The target was a Sigma-70-like protein from Actinomycetota.

Target sequence: MTTDAFDLDVSPEHPVDEAAFAAIERERLLAAIAALPADLRAGMTGILVDGRSYSDVSQDLGVRQSELVRAVQRGKAIILRSIAPQAS

Starting binder: MPMSEAERERVYKRMKPAMIAAAKRARAKGLSRDEAIDDFIDNTYPKFQHEFPNSHVWGIVDLFLEVFDQ

Folding the sequences together gives this model.
Amino acid sequence: MTTDAFDLDVSPEHPVDEAAFAAIERERLLAAIAALPADLRAGMTGILVDGRSYSDVSQDLGVRQSELVRAVQRGKAIILRSIAPQAS
Amino acid sequence: MPMSEAERERVYKRMKPAMIAAAKRARAKGLSRDEAIDDFIDNTYPKFQHEFPNSHVWGIVDLFLEVFDQ
């Protein structure tokens, strides 16, 4: 049973489960990032794989840093959901 | 990794003056809560990002909001 679309957006009140995300094995994480759309893939790779700053990656992508931070948090949420079983 | 209680205190002690300044700036501009969050991430957080794991960004925003709401 899904909630409304607002539950997919990351916020301070509804943060990504960072412990669960950090537990993802690296090979599995890389595969999950590779399955994302190219816009999310580049940002996720820069931040999570290459360890670049939000400033550097946001400049490369031509987006505001706040936009990138929110996008990366959404990408983490998507990846965590893709790993967990989904009931329809 | 999730932000520990100790890391939360370290962030607050390090960033409190900057958070106060960002809150004052946001209120002076009449920013909504979401706009204040974006302003903080765009204009304040990057100055301190190298001192904290990228995974802690929302915990840091939560601390900023405690300052903003005061």

Every structure and every effect on binding described here came from computation, not from an experiment.

## Mutant 1: Trp58Val

Trp58, in the binder's third helix, rested against the target's Pro12, Arg70 and Gln73. Trp58Val was predicted to be severely detrimental to binding. The mutant could not be placed reliably on the target, perhaps because valine is too small to cover the same surface as tryptophan's double ring. The starting binder remained the incumbent, the best design so far.

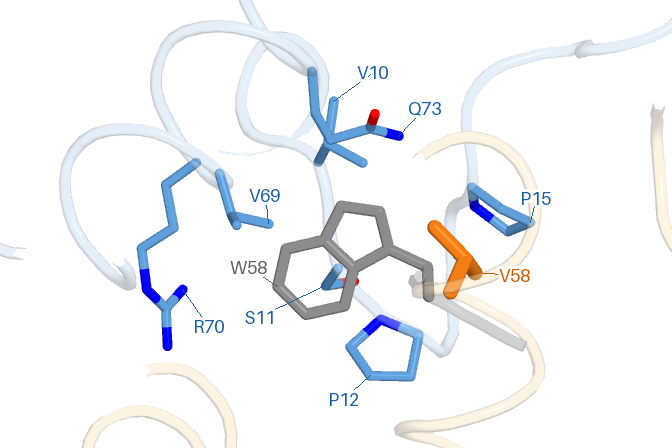
Trp58Val overlaid on the earlier pose, with the old side chain gray, the new one orange and target residues, including Pro12, Arg70 and Gln73, blue. Only one of the repeated predictions is pictured each time, with dashes for its possible hydrogen bonds; some don't hold up in repeat predictions, and the text doesn't count them.

## Mutant 2: Asp42Tyr

Asp42, in the binder's second helix, formed a salt bridge with target Arg64 and hydrogen bonds to the Gln65 and Ser66 backbone and the Ser66 side chain. The Asp42Tyr variant lost much of its predicted affinity. No dependable binding mode emerged. A bulky, neutral ring probably could not replace a compact carboxylate among these polar partners.

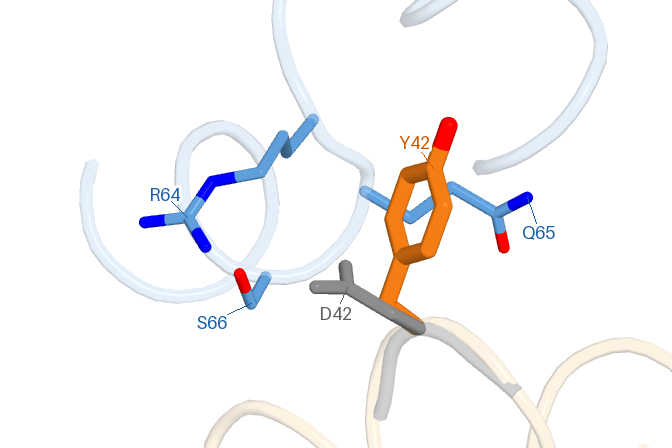
Asp42Tyr on the earlier pose, beside target Arg64, Gln65 and Ser66.

## Mutant 3: Trp58Asp

Trp58Asp put a short acid in place of the ring that met target Pro12, Arg70 and Gln73. It rendered the modelled binder far less potent at binding. The bound position was uncertain, but a negative charge near Arg70 was apparently no substitute for a broad ring.

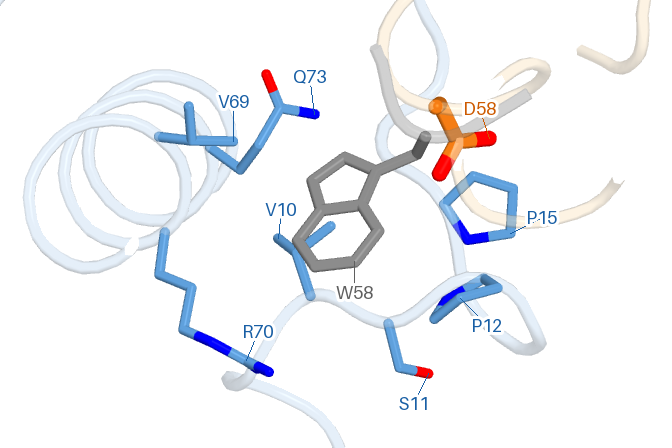
Trp58Asp on the earlier pose, near target Pro12, Arg70 and Gln73.

## Mutant 4: Gln49Glu

Gln49, in the binder's second helix, lay against target Ser53 and Tyr54 and hydrogen-bonded to the Tyr54 backbone. With Gln49Glu in place, the binder was predicted to outbind the incumbent, and the substitution was carried forward.

Glutamate kept those contacts and added hydrogen bonds to the backbone and side chain of target Ser55. Its carboxylate accepts hydrogen bonds at both oxygens, which likely suited this cluster of donors. Other contacts shifted too: binder Asn54 bonded to the target's Arg52 backbone, and target Tyr54 met binder Val57 while easing away from Tyr45.

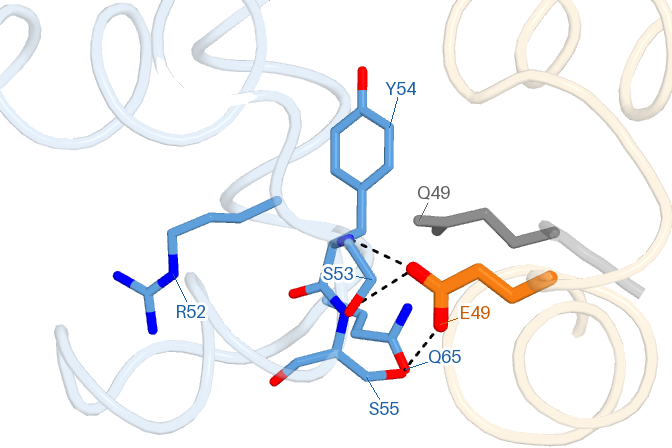
Gln49Glu with target Ser53, Tyr54 and Ser55.

## Mutant 5: Asp38Gln and Asp42Asn

This pair turned two second-helix acids into neutral amides. Asp38 had formed a salt bridge with target Arg70, and Asp42 with Arg64. For predicted binding, the combination was highly detrimental. It gave no trustworthy complex, plausibly because both charge pairs were gone, though neither substitution could be blamed alone.

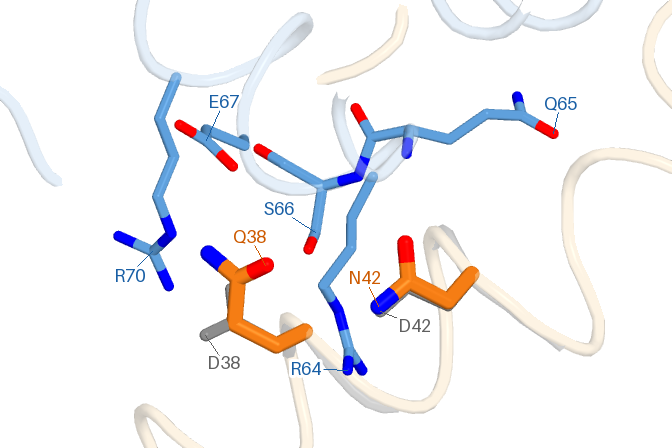
Asp38Gln and Asp42Asn on the earlier pose, with target Arg64, Ser66 and Arg70.

## Mutant 6: Glu49Gly and Trp58His

Binder Glu49 held the target's Ser53 to Ser55 stretch, while Trp58 spanned target Ser11, Pro12, Val69, Arg70 and Gln73. The variant carrying Glu49Gly and Trp58His lost predicted affinity.

Glycine made no lasting contact. Histidine touched target Pro15 and hydrogen-bonded to Gln73 and the Pro12 backbone, but no longer reached Val69 or Arg70. Its smaller ring may have preserved part of tryptophan's role.

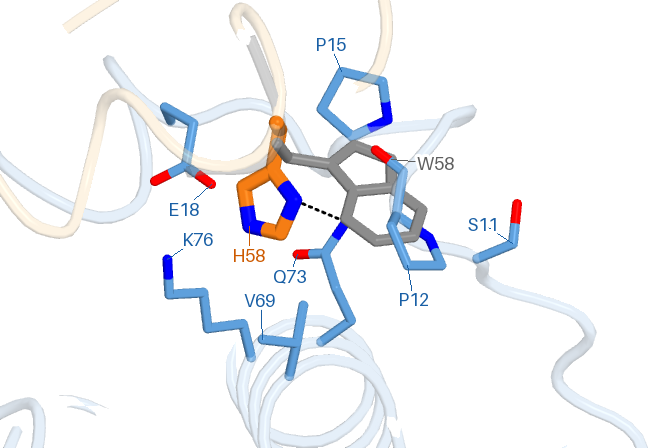
Trp58His with target Pro12, Pro15 and Gln73.

## Mutant 7: Asp34Tyr and Asp42His

Asp34, in the binder's second helix, engaged target Arg70 through a salt bridge and a hydrogen bond from its own backbone. Asp42 gripped target Arg64 to Ser66. Together, Asp34Tyr and Asp42His made the binder much less potent in the prediction. No clear pose formed, and trading two arginine-paired acids for rings was a likely cause.

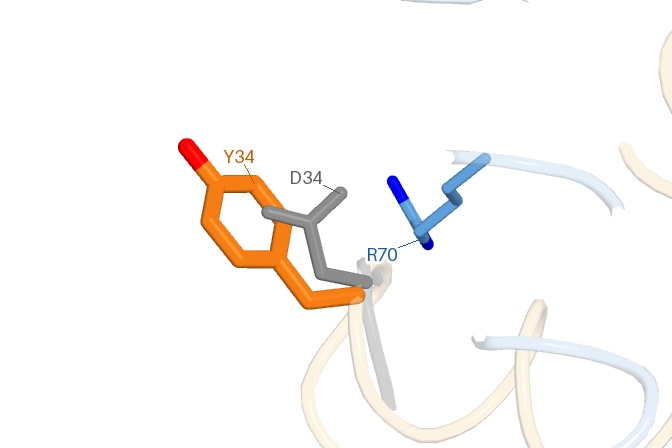
Asp34Tyr on the earlier pose, beside target Arg70.

## Mutant 8: Asn54Val

Asn54, in the binder's third helix, touched target Tyr54 and hydrogen-bonded to the Arg52 backbone. With Asn54Val in place, the binder was expected to roughly match the incumbent, which was retained.

Valine lost the hydrogen bond but still leaned on the tyrosine, and binder Glu49 gained a bond to target Ser53. Either the lost bond mattered little or small adjustments offset it.

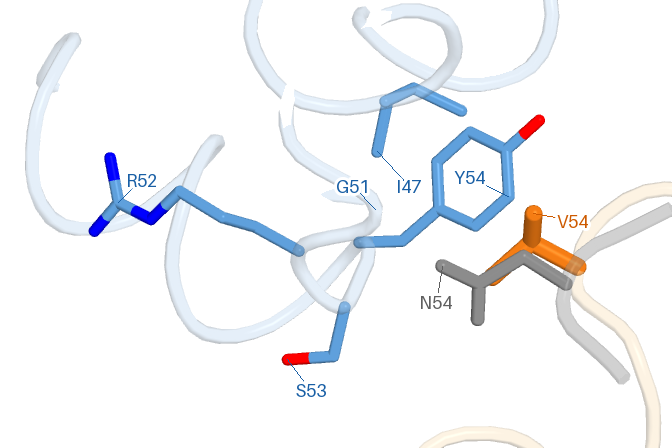
Asn54Val with target Arg52, Ser53 and Tyr54.

## Mutant 9: Asp42His and Tyr45Gln

Binder Asp42 was bonded to target Arg64 to Ser66, whereas Tyr45, a helical turn away, only grazed target Tyr54 and Gln65. Asp42His with Tyr45Gln was computed to be very harmful to binding. The complex was unresolved. Losing Asp42 seemed the likelier cause, although this pair did not isolate it.

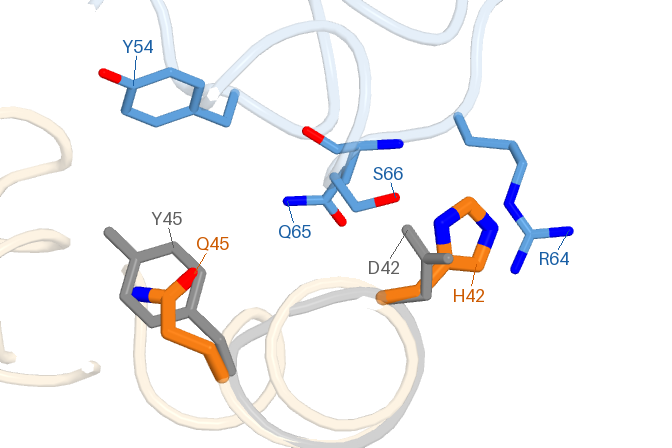
Asp42His and Tyr45Gln on the earlier pose, with target Tyr54, Arg64, Gln65 and Ser66.

## Mutant 10: Met1Ser and Leu65Ala

Met1, in the binder's opening loop, contacted target Ala22, and Leu65, in its third helix, contacted target Pro12. The variant with Met1Ser and Leu65Ala gained predicted affinity and became the incumbent.

Ser1 had no persistent partner and Ala65 only brushed Pro12. Binder Glu49 gained a hydrogen bond to target Gln65 but stopped resting on Tyr54. These contacts did not clearly explain the gain, and neither substitution could take sole credit.

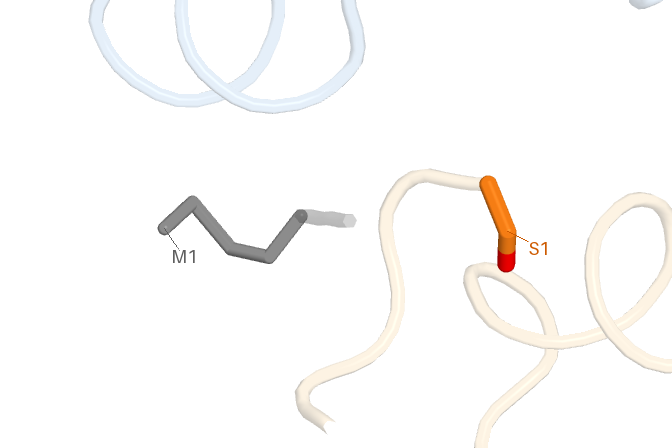
Met1Ser with the old binder overlaid on the new pose and no target residue close enough to draw.

## Mutant 11: Asp42Leu and Val57Ile

Binder Asp42 made its polar contacts with target Arg64 to Ser66, and Val57, in the third helix, sat against target Tyr54 and Val69. Asp42Leu with Val57Ile left the binder far less potent in the model.

It adopted a different pose, with Leu42 on target Ile78 and Ile57 on target Asp39. Leucine's side chain cannot form hydrogen bonds, so the binder may have lost an anchor that set its orientation.

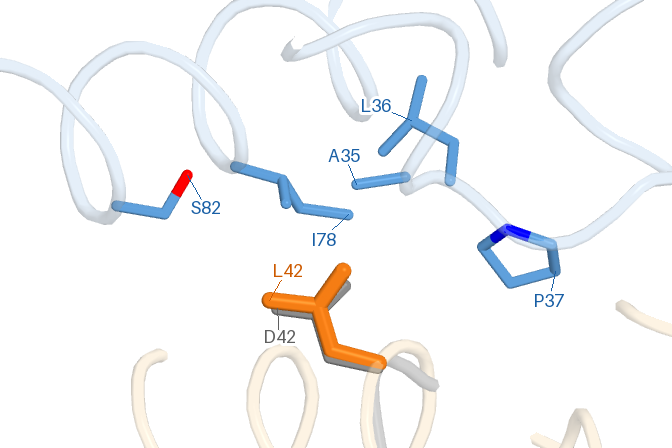
Asp42Leu with the old binder overlaid on the new pose, near target Pro37, Ile78 and Ser82.

## Mutant 12: Ile41Ser and Val57Ile

Ile41, in the binder's second helix, nestled against target Gln65, Ser66 and Val69, while Val57 met target Tyr54 and Val69. With Ile41Ser and Val57Ile in place, the binder was predicted to fall far short of the incumbent.

Ile57 kept valine's partners, but Ser41 reached only Ser66. Binder Glu49 also lost its bond to target Gln65, and Trp58 its contact with Arg70. Lost hydrophobic packing at position 41 was a plausible cause, though Val57Ile was never tested alone.

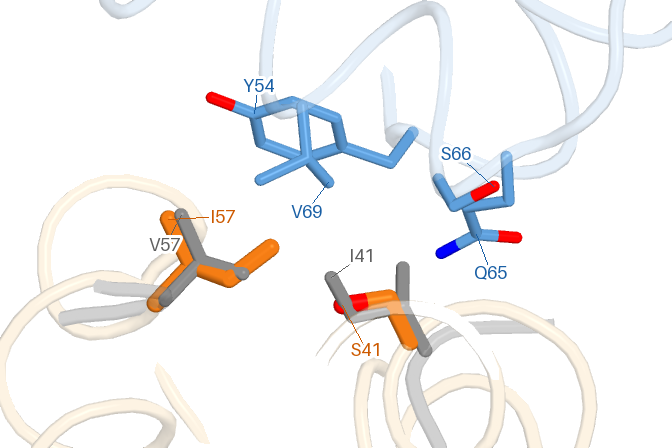
Ile41Ser and Val57Ile with target Tyr54, Gln65, Ser66 and Val69.

## Mutant 13: Asp34Trp and Asp42Ile

In this incumbent, Asp34 only skimmed target Arg70, while Asp42 still held target Arg64 to Ser66. Asp34Trp with Asp42Ile was strongly detrimental to computed binding. No convincing complex resulted, consistent with a hydrophobic side chain being unable to satisfy Asp42's polar partners. The added tryptophan may also have contributed.

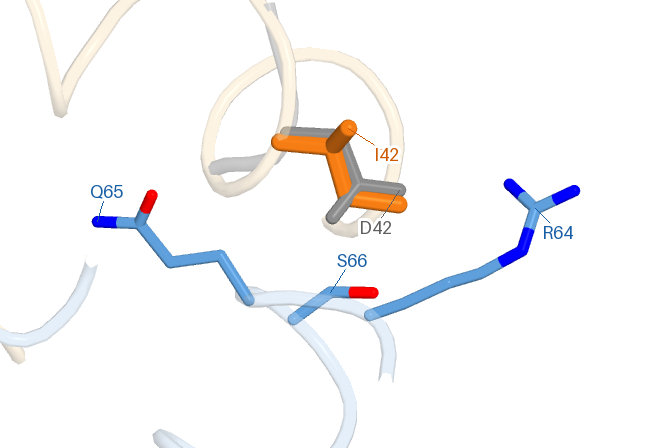
Asp42Ile on the earlier pose, beside target Arg64, Gln65 and Ser66.

## Mutant 14: Asp42Pro

Here proline replaced the binder aspartate bonded to target Arg64, Gln65 and Ser66. The Asp42Pro variant suffered a large drop in predicted affinity. Only a glancing contact with Gln65 remained at this position. Besides removing the carboxylate, proline may have distorted the helix, since it lacks a backbone amide hydrogen.

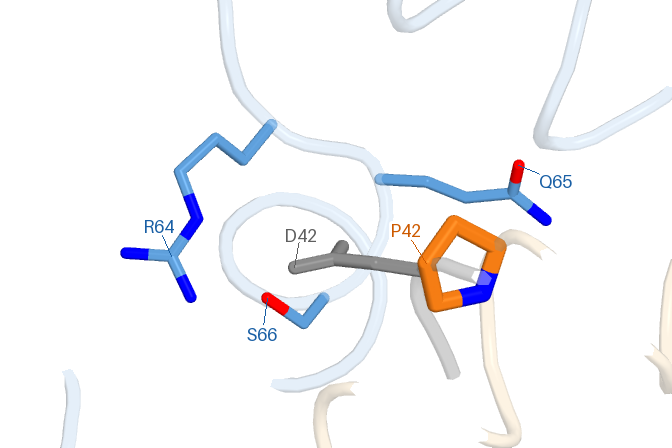
Asp42Pro with target Arg64, Gln65 and Ser66.

## Mutant 15: Asp38Asn and Trp58Asn

Binder Asp38 touched target Ser66 and paired with Arg70. Trp58 lay between the target's Val10 to Pro12 loop and its helical Val69, Arg70 and Gln73. Asp38Asn with Trp58Asn sharply reduced the binder's predicted potency. Its placement was unreliable, and the missing charge, the missing ring or both could have been responsible.

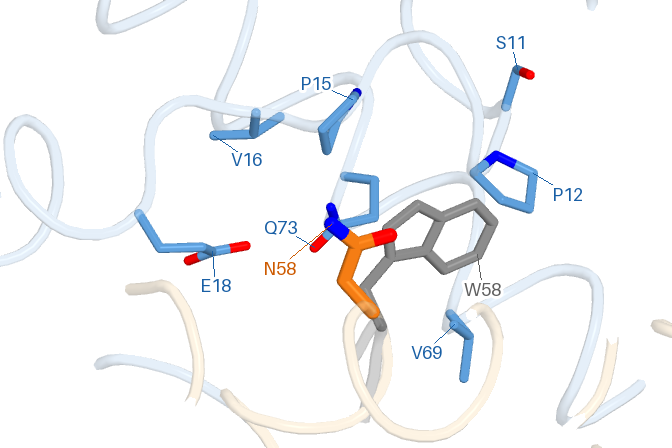
Trp58Asn on the earlier pose, near target Pro12, Val69 and Gln73.

## Mutant 16: Asp34Glu and Glu49Ser

Binder Asp34 scarcely reached target Arg70, while Glu49 hydrogen-bonded to target Ser55 and Gln65. With Asp34Glu and Glu49Ser in place, the binder was expected to underperform the incumbent.

The longer Glu34 formed a salt bridge with Arg70, but Ser49 found no stable partner. Serine was probably too short, and the new bridge apparently did not make up for it.

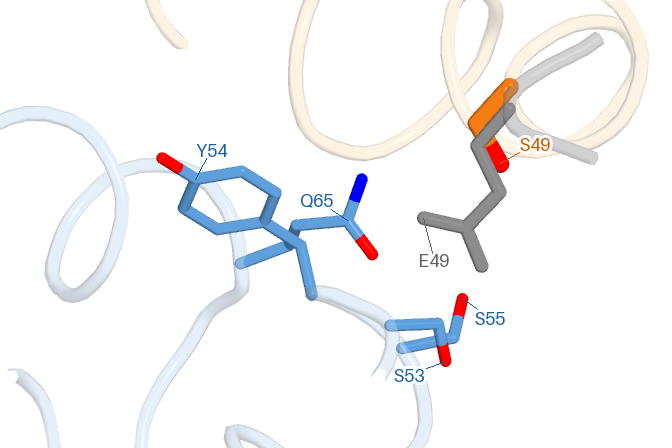
Glu49Ser with target Tyr54, Ser55 and Gln65.

## Mutant 17: Pro2Lys and Glu49Met

Pro2, in the binder's opening loop, lay on target Glu18, and Glu49 bonded to target Ser55 and Gln65. For modelled binding, Pro2Lys with Glu49Met was deeply detrimental. No well-defined pose emerged. Methionine could not be expected to reproduce glutamate's hydrogen bonds, but the mutants carrying glycine or serine there had suffered less, so its bulk or Pro2Lys may have added to the damage.

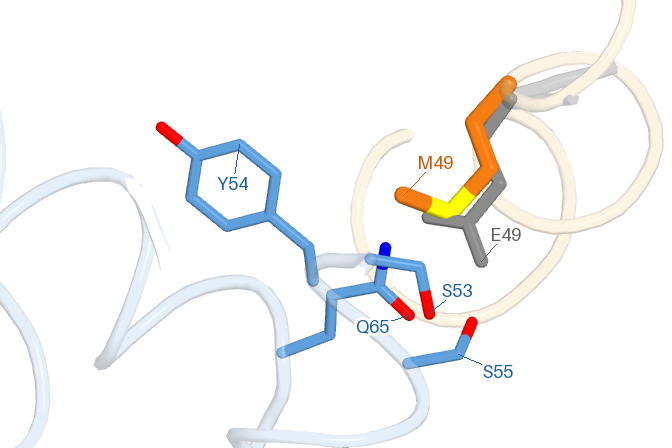
Glu49Met on the earlier pose, near target Tyr54, Ser55 and Gln65.

## Mutant 18: Asp42Ser

A small hydroxyl replaced the binder carboxylate that linked target Arg64, Gln65 and Ser66. The Asp42Ser variant lost predicted affinity, though less than the other mutants altered at this position.

Serine kept hydrogen bonds to the backbone and side chain of Ser66 but lost the Arg64 salt bridge and the Gln65 backbone bond. Retaining part of the network probably softened the loss.

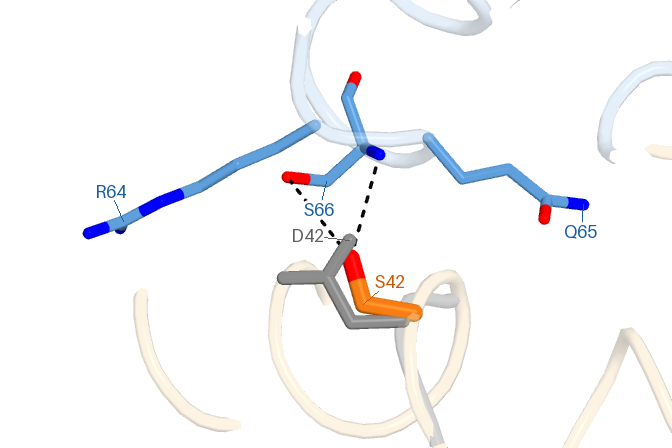
Asp42Ser with target Arg64, Gln65 and Ser66.

## What the predictions favored

The best design was mutant 10, carrying Met1Ser, Gln49Glu and Leu65Ala. Its interface was confidently modelled, and it was predicted to bind far better than the starting binder.

Its sequence: SPMSEAERERVYKRMKPAMIAAAKRARAKGLSRDEAIDDFIDNTYPKFEHEFPNSHVWGIVDLFAEVFDQ

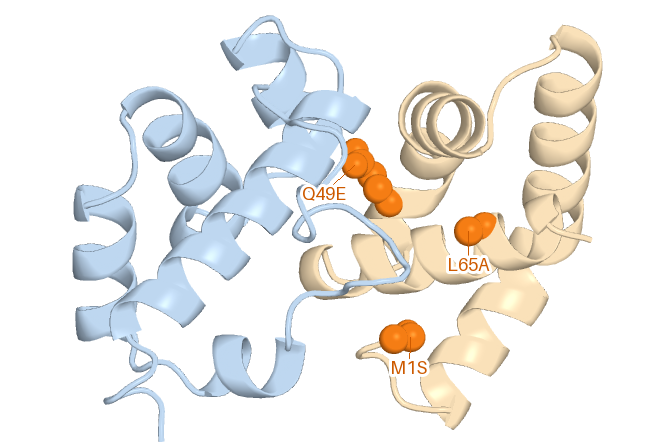
The whole final complex, with the target pale blue, the binder pale orange and side chains that differ from the start as orange spheres.

The predictions favored acids along the binder's second helix. Position 42 wanted aspartate facing target Arg64 to Ser66, and every mutant that replaced it fared worse. Position 49 did best with glutamate, long enough to reach target Ser55 and Gln65. Binder Asp38 paired with target Arg70, though its contribution was never isolated.

They also favored a large aromatic ring at binder position 58, between the target's Pro12 loop and the helix bearing Val69 and Gln73. Hydrophobic Ile41 and Val57 covered target Val69, with support only from paired substitutions. There was more freedom at binder position 54, which tolerated valine, and at positions 1 and 65, where smaller residues were jointly preferred.

The changes to avoid, by these predictions, were shrinking Trp58, putting a ring, a hydrophobic residue or even serine in place of Asp42, and giving up the reach and charge of Glu49.